Q: What is the target?

A: It is a lipocalin-like domain-containing protein from Alistipes, possibly just one domain of it. The binder is a 63-residue minibinder. Every structure and effect described here is a prediction, with no binding measurement behind it.

Q: The target sequence is: MKKHTTISIALLALLCCACEEKQVGGDWDFHDAYILDGENLIEAHGYTVELPAQQCTVDLQIVSSGIYNQQSIDLDHFGMNLPDAISVTLTKKLEEAEIYDYTVDSWGVVHKDRPRYLQTVSISAKQNAFKLPRIVKFRIWTPGALDSSAADITVRQAGTK

The starting binder is: MSNFERIKLLKELEGDNYDVYAQNAEYEGEEALAVVIVDKKSGKETYIVFKGDKIDIFEEDIN

Modelled complex:
Amino acid sequence: MKKHTTISIALLALLCCACEEKQVGGDWDFHDAYILDGENLIEAHGYTVELPAQQCTVDLQIVSSGIYNQQSIDLDHFGMNLPDAISVTLTKKLEEAEIYDYTVDSWGVVHKDRPRYLQTVSISAKQNAFKLPRIVKFRIWTPGALDSSAADITVRQAGTK
Amino acid sequence: MSNFERIKLLKELEGDNYDVYAQNAEYEGEEALAVVIVDKKSGKETYIVFKGDKIDIFEEDIN
Repeated sequence: MKKHTTISIALLALLCCACEEKQVGGDWDFHDAYILDGENLIEAHGYTVELPAQQCTVDLQIVSSGIYNQQSIDLDHFGMNLPDAISVTLTKKLEEAEIYDYTVDSWGVVHKDRPRYLQTVSISAKQNAFKLPRIVKFRIWTPGALDSSAADITVRQAGTK
Repeated sequence: MSNFERIKLLKELEGDNYDVYAQNAEYEGEEALAVVIVDKKSGKETYIVFKGDKIDIFEEDIN
């Protein structure tokens, strides 16, 4: 494990010791999912994935209390996403998820020993042959149970100059 | 007119002479519907960009 990851977790725990650990189910709808980027956790809701114009595939590592399946990915949530440019799939089974001992919710409350899962979302994009950047939005969420792990994610694919 | 209706109307141009593409795009820092009409013979691209009720049209040569 990188030294920065350990330090970052410890600093978050220290900063959150002043917060009450009482928030379960508060603003979970959009705040209990994170993009894991190296050692950093970045709030997934509102995250923008930047893609080059060329055909590509990128993976997002998502940490959440939610267990996602094929139905968790909703490319149609925001109305018409224009067909076939971008696909989004889950690429790893639940048993590959990692449980973190610490999470921090949108109120800064540290949730010790709360189970978390690590899943990979693969985003594949066809070439954007046009000048303007392409925008595709999707929602990832936990169907049928709780929306505590929902996130709206934007994919921005560069244009070809 | 909705963006869906705009796409349907412009897609009627598809045929032997034109390909018509639509995408949600970023234009001048904002999200917009872009419809790109490609002239199959010349390769000229005509961009029709809808920002609500505002329409901007420009042409681009092939690259």

Where do they meet?

A: The target site comprises the loop residues Met80, Leu82, Pro83 and Ala129 through Pro133, plus the strand residues Arg134, Ile135, Lys137 and Arg156. The binder's first strand forms backbone hydrogen bonds with target Pro133 and Ile135. Binder Glu26, Glu31 and Glu60 form salt bridges with target Arg156, Lys137 and Lys131, respectively. Each variant is compared with the parent sequence, meaning the best design so far.

Q: Is p.Ala22Pro, in the binder's first strand, bad news for binding?

A: No, the prediction is good news, and Pro22 enters the parent sequence. Alanine and proline both only graze target Leu82, so contacts do not explain the gain. Proline restricts the backbone and may favor a useful local shape.

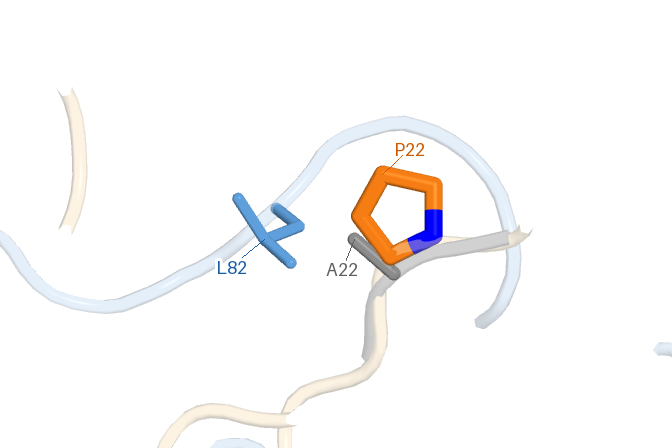
The p.Ala22Pro site near target Leu82, with the old binder laid onto the new pose, the old side chain gray, the new one orange and target residues blue. In every panel, a dashed line is a polar contact in that particular model; a bond that most other predictions lack is treated as absent in the text.

Q: Do p.Phe4Arg and p.Tyr47Trp bring about stronger binding than the parent sequence?

A: No, predicted binding weakens greatly. In the binder's helix, Phe4 rests against target Met80 and Leu82, whereas the charged Arg4 finds no lasting contact. In the third strand, Trp47 still covers target Phe130, Lys131 and Leu132 but lacks tyrosine's hydrogen bond to the Lys131 backbone. The pose shifts, and either loss could be responsible.

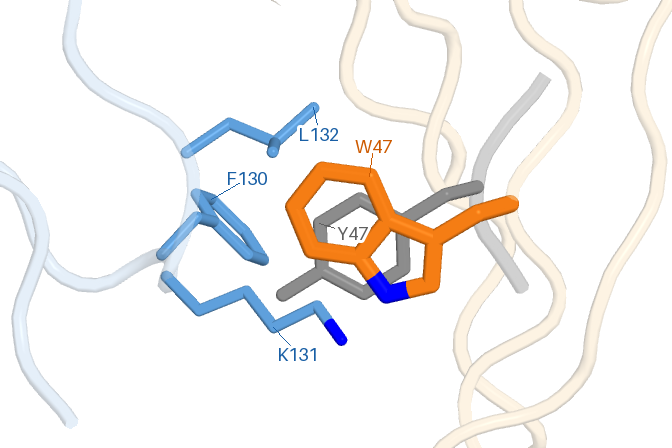
The p.Tyr47Trp substitution beside target Phe130, Lys131 and Leu132.

Q: Does the p.Glu60Met variant bind the target more tightly?

A: No, modelled binding is essentially unchanged, so the parent sequence stays. This fourth-strand position trades a salt bridge with target Lys131 for packing against it, while binder Asn24 loses touch with target Leu82. Lysine's long hydrocarbon stem may make nonpolar contact a fair exchange.

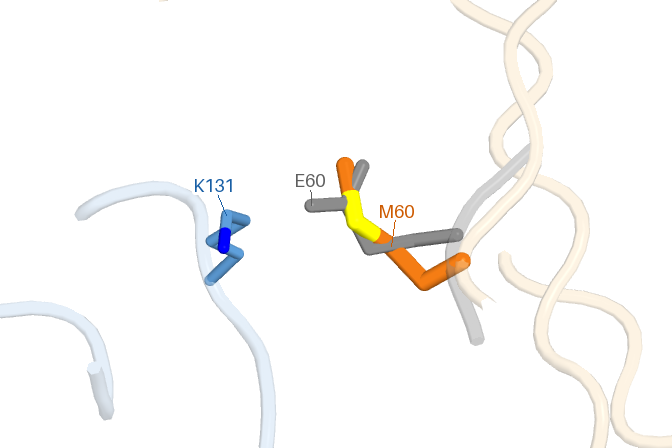
The p.Glu60Met substitution beside target Lys131.

Q: Are p.Arg6Asn and p.Glu45Gln bad news for binding?

A: They are predicted to be neither good nor bad, and are not kept. Helix position 6 has no stable target contact with either residue. In the third strand, Gln45 lies against target Phe130 as glutamate does, suggesting that this contact depends more on shape than on charge.

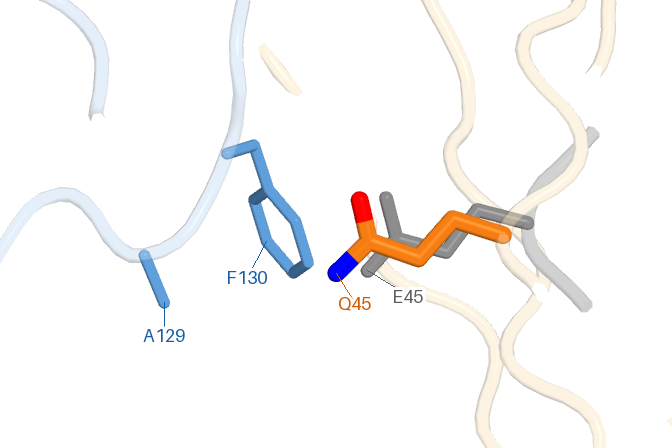
The p.Glu45Gln substitution near target Ala129 and Phe130.

Q: Does p.Leu9Asp strengthen binding?

A: No, binding is expected to weaken. Neither residue at this helix position holds on to the target, and binder Gln23 even gains contact with target Arg134. The interface offers no clear explanation, though aspartate suits helices poorly and may unsettle the fold.

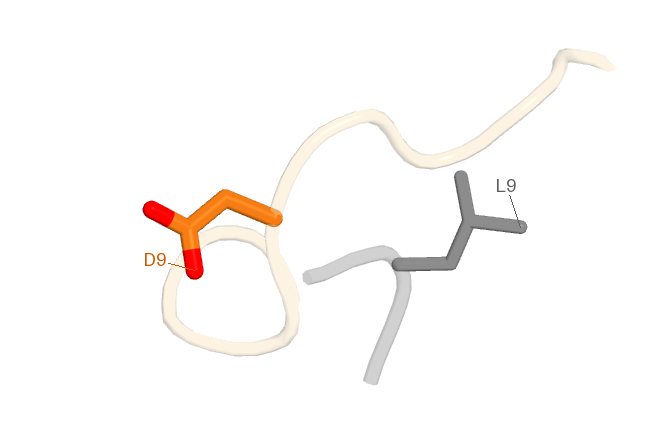
The p.Leu9Asp site, with the old binder laid onto the new pose and no target residue close enough to draw.

Q: Does the variant with p.Asn24Met and p.Leu33Pro bind more tightly?

A: No, computed binding is weaker. Binder Asn24 hydrogen-bonds to the target's Met80 backbone and touches Leu82. Met24 instead meets Phe78 and Ile135, preserving the backbone bond to Ile135. In the second strand, Pro33 contacts target Phe78 where leucine contacts Leu82. The pose moves, and binder Gln23 loses a hydrogen bond to target Asn128. Proline may distort the strand, but this pair cannot separate the effects.

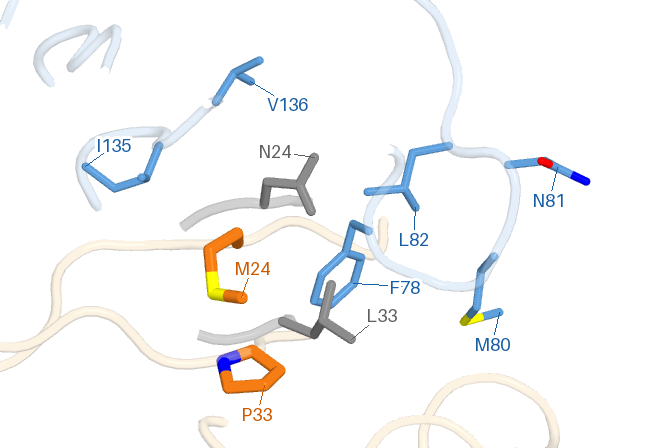
The p.Asn24Met and p.Leu33Pro substitutions near target Phe78, Met80, Leu82 and Ile135.

Q: Is p.Ala25Asp bad news for binding?

A: Yes, the prediction is very bad news. Binder Ala25, in the first strand, sits against target Leu132, and with aspartate no reliable pose emerges. Pressing a charge against that nonpolar side chain is probably costly.

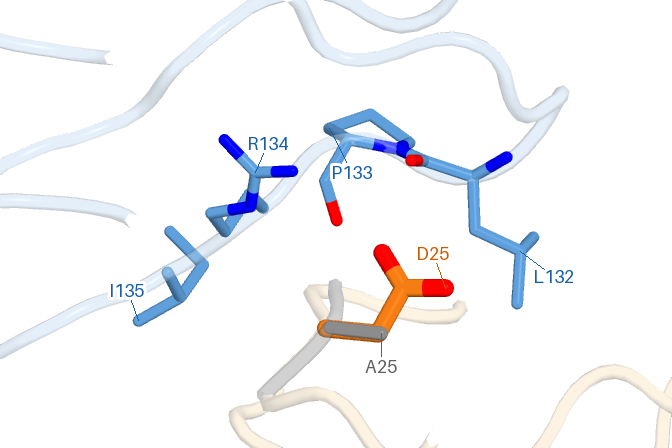
The p.Ala25Asp variant laid onto the parent's pose, near target Leu132, Pro133, Arg134 and Ile135.

Q: Do p.Met1Val and p.Asn24Leu bring about stronger binding?

A: No, predicted binding falls sharply. The binder's first residue has no persistent target contact in either form. Leu24 touches target Met80 and Ile135 and keeps the Ile135 backbone bond, but loses asparagine's Met80 hydrogen bond and Leu82 contact. In the shifted pose, binder Gln23 loses its bond to target Asn128, and binder Glu26 stops packing against target Arg156. Branched leucine may fit poorly, although it is not tested alone.

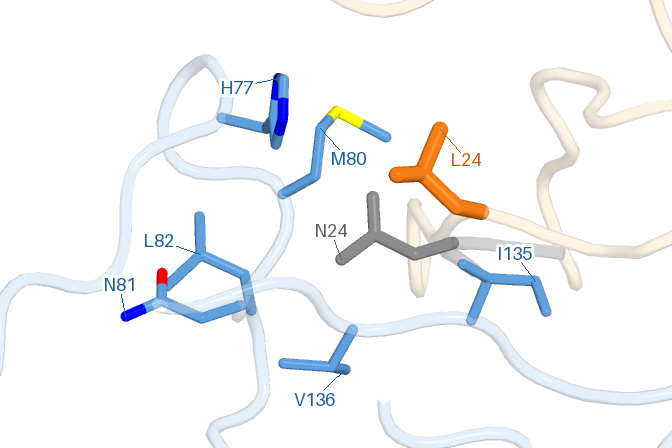
The p.Asn24Leu substitution near target Met80, Leu82 and Ile135.

Q: Does the variant with p.Asn24Met and p.Val36Ile bind more tightly?

A: Yes, it is predicted to bind more tightly, and it becomes the parent sequence. Met24 replaces the hydrogen bond to target Met80 with packing and retains the Ile135 backbone bond. In the second strand, Ile36 meets target Phe130 as valine does, with an extra carbon. The pose shifts and binder Gln23 loses its bond to target Asn128. Better nonpolar fit may outweigh the lost bonds, though neither substitution can claim sole credit.

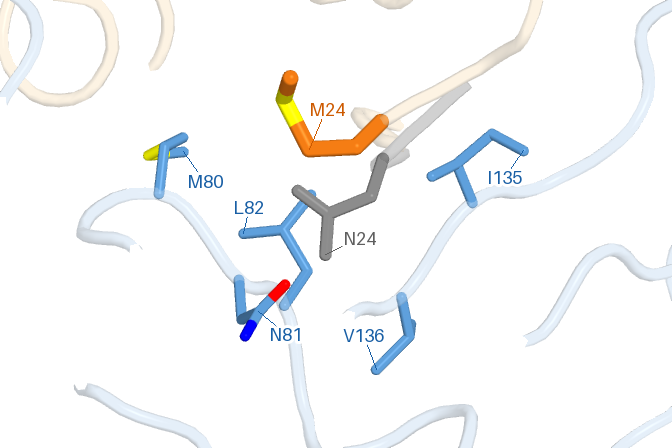
The p.Asn24Met substitution near target Met80, Leu82 and Ile135.

Q: Are p.Met24Glu and p.Tyr47Glu bad news for binding?

A: Yes, predicted binding is far worse, with no dependable pose. Charges replace both the methionine against target Met80 and the tyrosine across target Phe130, Lys131 and Leu132. Both patches probably prefer nonpolar cover, but the damage cannot be apportioned.

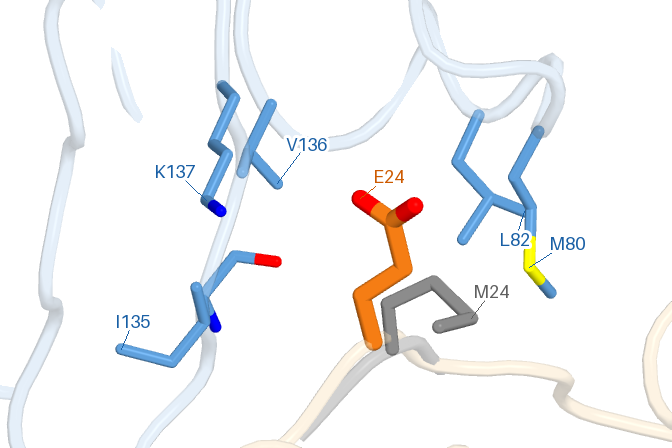
The p.Met24Glu substitution near target Met80, Leu82, Ile135 and Lys137.

Q: Do p.Glu45Lys and p.Ile55Asp strengthen binding?

A: No, modelled binding weakens. Lys45 still touches target Phe130 and hydrogen-bonds to the Ala129 backbone, but forfeits the salt bridge that Glu45 makes with target Lys161 in this parent. Position 55, in the fourth strand, has no regular target contact either way. As the pose changes, binder Met24 gains target Ile135, while binder Tyr27 and Val38 lose Leu132 and Phe130, respectively. Charge reversal or a disturbed fold could be the cause.

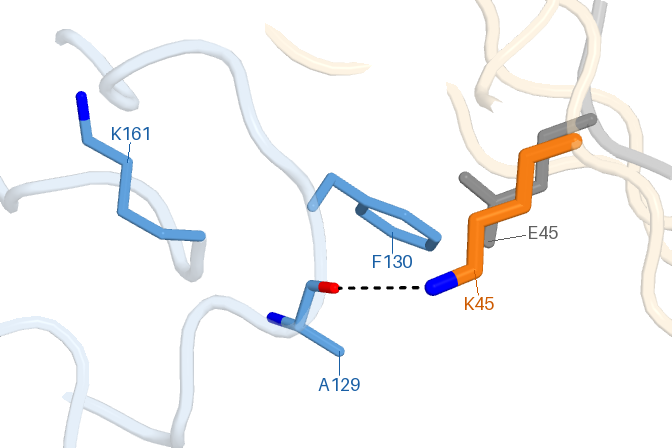
The p.Glu45Lys substitution near target Ala129, Phe130 and Lys161.

Q: Does the variant with p.Gln23Phe and p.Glu60Asp bind more tightly?

A: No, it is expected to bind less tightly. In the first strand, Phe23 gives up glutamine's hydrogen bond to the target's Leu132 backbone and spreads over Phe130, Leu132, Pro133 and Arg134. The shorter Asp60 keeps the salt bridge to target Lys131 without the packing, and binder Val38 loses target Phe130. The ring's broader contact apparently does not offset these losses.

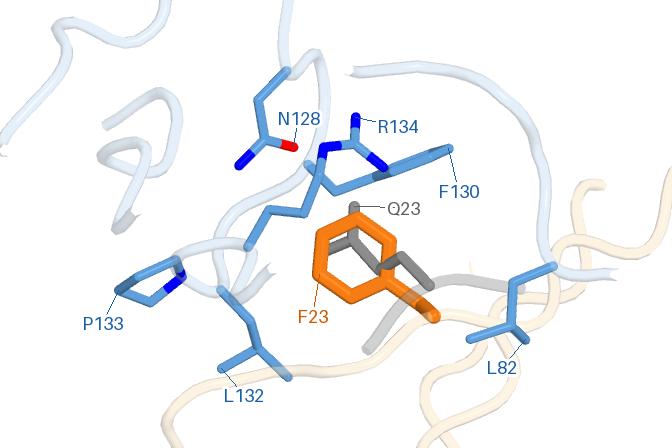
The p.Gln23Phe substitution near target Phe130, Leu132, Pro133 and Arg134.

Q: Are p.Arg6Lys and p.Glu45Asp bad news for binding?

A: Yes, predicted binding suffers badly. Position 6 still has no firm target contact, while Asp45 loses both target Phe130 and the Lys161 salt bridge. The pose shifts, costing binder Glu26 its packing on target Arg156 and binder Phe58 its contact with target Leu132. Aspartate retains the charge but may be too short.

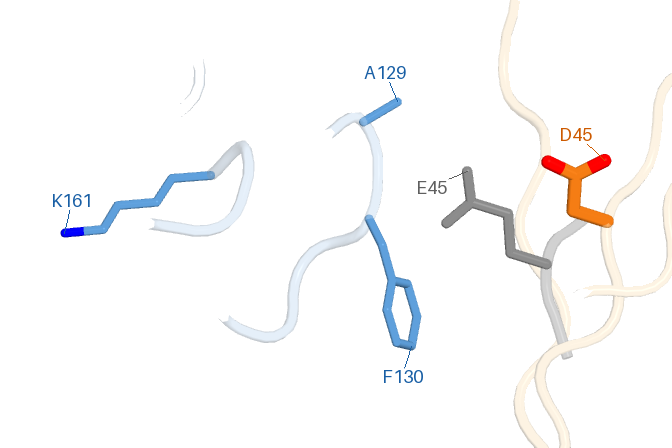
The p.Glu45Asp substitution near target Ala129, Phe130 and Lys161.

Q: Do p.Gln23Phe and p.Glu60Val bring about stronger binding?

A: No, computed binding roughly matches the parent sequence, which stays. Phe23 exchanges the backbone hydrogen bond for contact with target Phe130, Leu132 and Arg134. Val60 touches target Lys131 without a salt bridge. The pose moves and binder Phe58 loses target Leu132, so gains and losses may cancel.

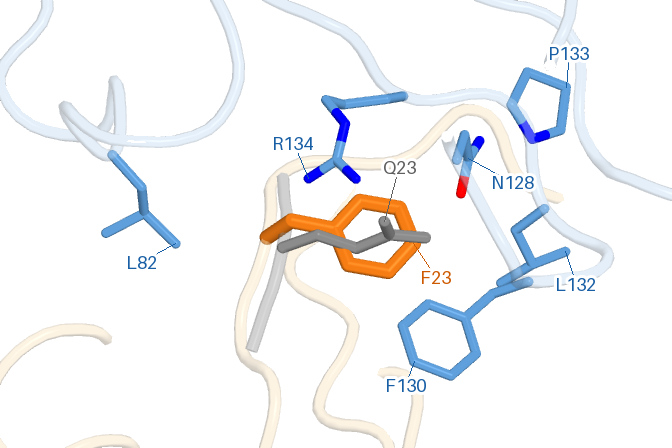
The p.Gln23Phe substitution beside target Phe130, Leu132 and Arg134.

Q: Does the variant with p.Ala25Arg and p.Glu45Leu bind more tightly?

A: No, predicted binding is much weaker. Arg25 reaches beyond target Leu132 to Phe130 and Arg134 and hydrogen-bonds to Asn128 and the Leu132 backbone, but places its positive charge close to Arg134. Leu45 loses target Phe130 and Lys161. Binder Phe58 gains contact with target Lys131 as binder Glu60 loses its salt bridge there. Repulsion and lost contacts may both contribute.

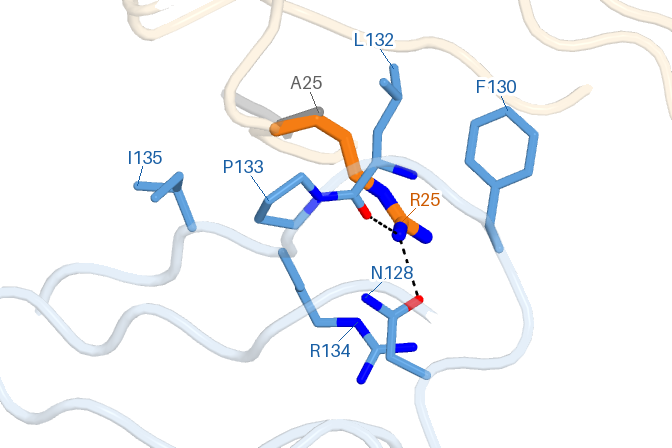
The p.Ala25Arg substitution near target Asn128, Phe130, Leu132 and Arg134.

Q: Is p.Glu60Val alone bad news for binding?

A: It is predicted to be neither good nor bad, and is not kept. Valine only brushes target Lys131, where glutamate packs and forms a salt bridge. In the altered pose, binder Met24 gains target Ile135 and binder Val38 loses target Phe130. The salt bridge appears dispensable, and the comparison suggests that Phe23 adds little alongside Val60.

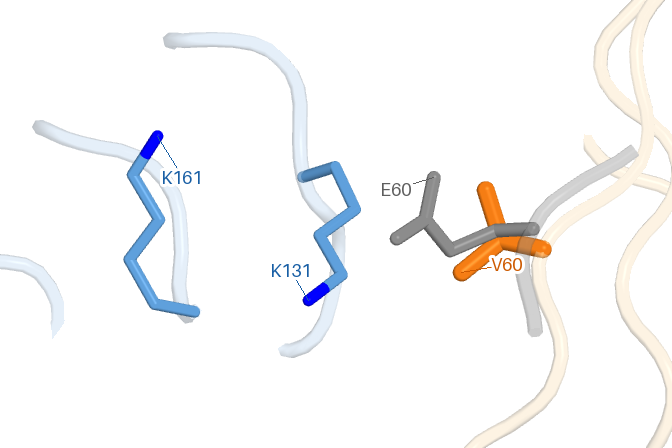
The p.Glu60Val substitution near target Lys131 and Lys161.

Q: Do p.Arg6Ile and p.Gln23Phe strengthen binding?

A: No, binding is predicted to weaken. Ile6, like arginine, makes no sustained target contact. Phe23 again loses the backbone hydrogen bond while covering target Asn128, Phe130, Leu132, Pro133 and Arg134. The pose shifts and binder Met24 gains target Ile135. These contacts do not readily explain the decline, which could also involve the helix.

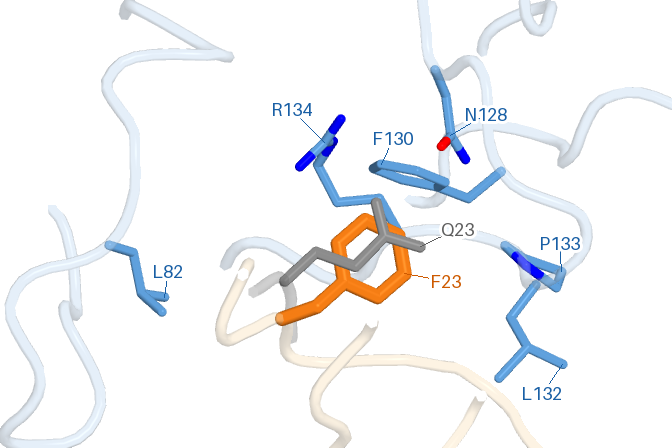
The p.Gln23Phe substitution near target Asn128, Phe130, Leu132, Pro133 and Arg134.

Q: Does the variant with p.Gln23Met and p.Ala25Val bind more tightly?

A: Yes, modelled binding is tighter, and both substitutions are kept. Met23 trades the bond to the target's Leu132 backbone for packing against Phe130. Val25 retains target Leu132 and adds Pro133, although binder Phe58 loses Leu132. Flexible methionine and compact, strand-favoring valine plausibly suit this nonpolar patch, but their contributions are not separated.

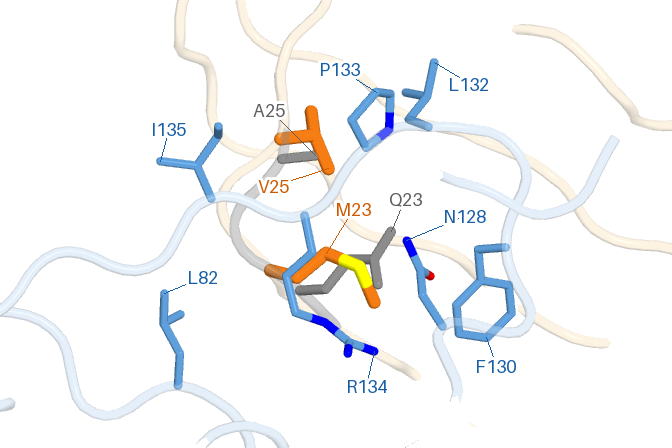
The p.Gln23Met and p.Ala25Val substitutions near target Phe130, Leu132 and Pro133.

Q: Which design is best overall?

A: It is the one carrying p.Ala22Pro, p.Gln23Met, p.Asn24Met, p.Ala25Val and p.Val36Ile. It is predicted to bind far better than the starting binder, with a confidently modelled interface.

Its sequence is: MSNFERIKLLKELEGDNYDVYPMMVEYEGEEALAVIIVDKKSGKETYIVFKGDKIDIFEEDIN

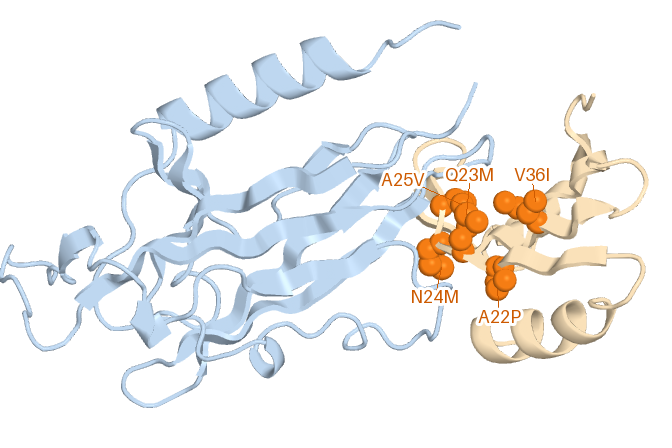
The final complex, with the target pale blue, the binder pale orange and side chains that differ from the start as orange spheres.

Q: What does this target want from a binder?

A: The predictions favor a first strand that pairs with the target backbone through binder positions 24 and 26, surrounded by well-fitted nonpolar side chains. Binder Met24 covers target Met80, Leu82 and Ile135, with binder Ile7 also against Met80. Binder Val25, Tyr27 and Tyr47 meet target Leu132, while binder Tyr21, Met23, Ile36, Val38 and Tyr47 gather around target Phe130. Proline is favored at position 22.

Among polar contacts, the best design retains Tyr47's bond to the target's Lys131 backbone and the salt bridges from binder Glu26 and Glu31, though these glutamates are never varied. Binder position 45 appears to suit glutamate or glutamine, which reach Phe130, and position 60 tolerates glutamate, methionine or valine.

The predictions argue against aspartate at binder positions 9 and 25. Less certainly, since the evidence comes from paired substitutions, they discourage arginine at 4 or 25, leucine or glutamate at 24, proline at 33, aspartate, leucine or lysine at 45, and replacing Tyr47. Phenylalanine at 23 touches more of the target, yet no variant carrying it improves predicted binding.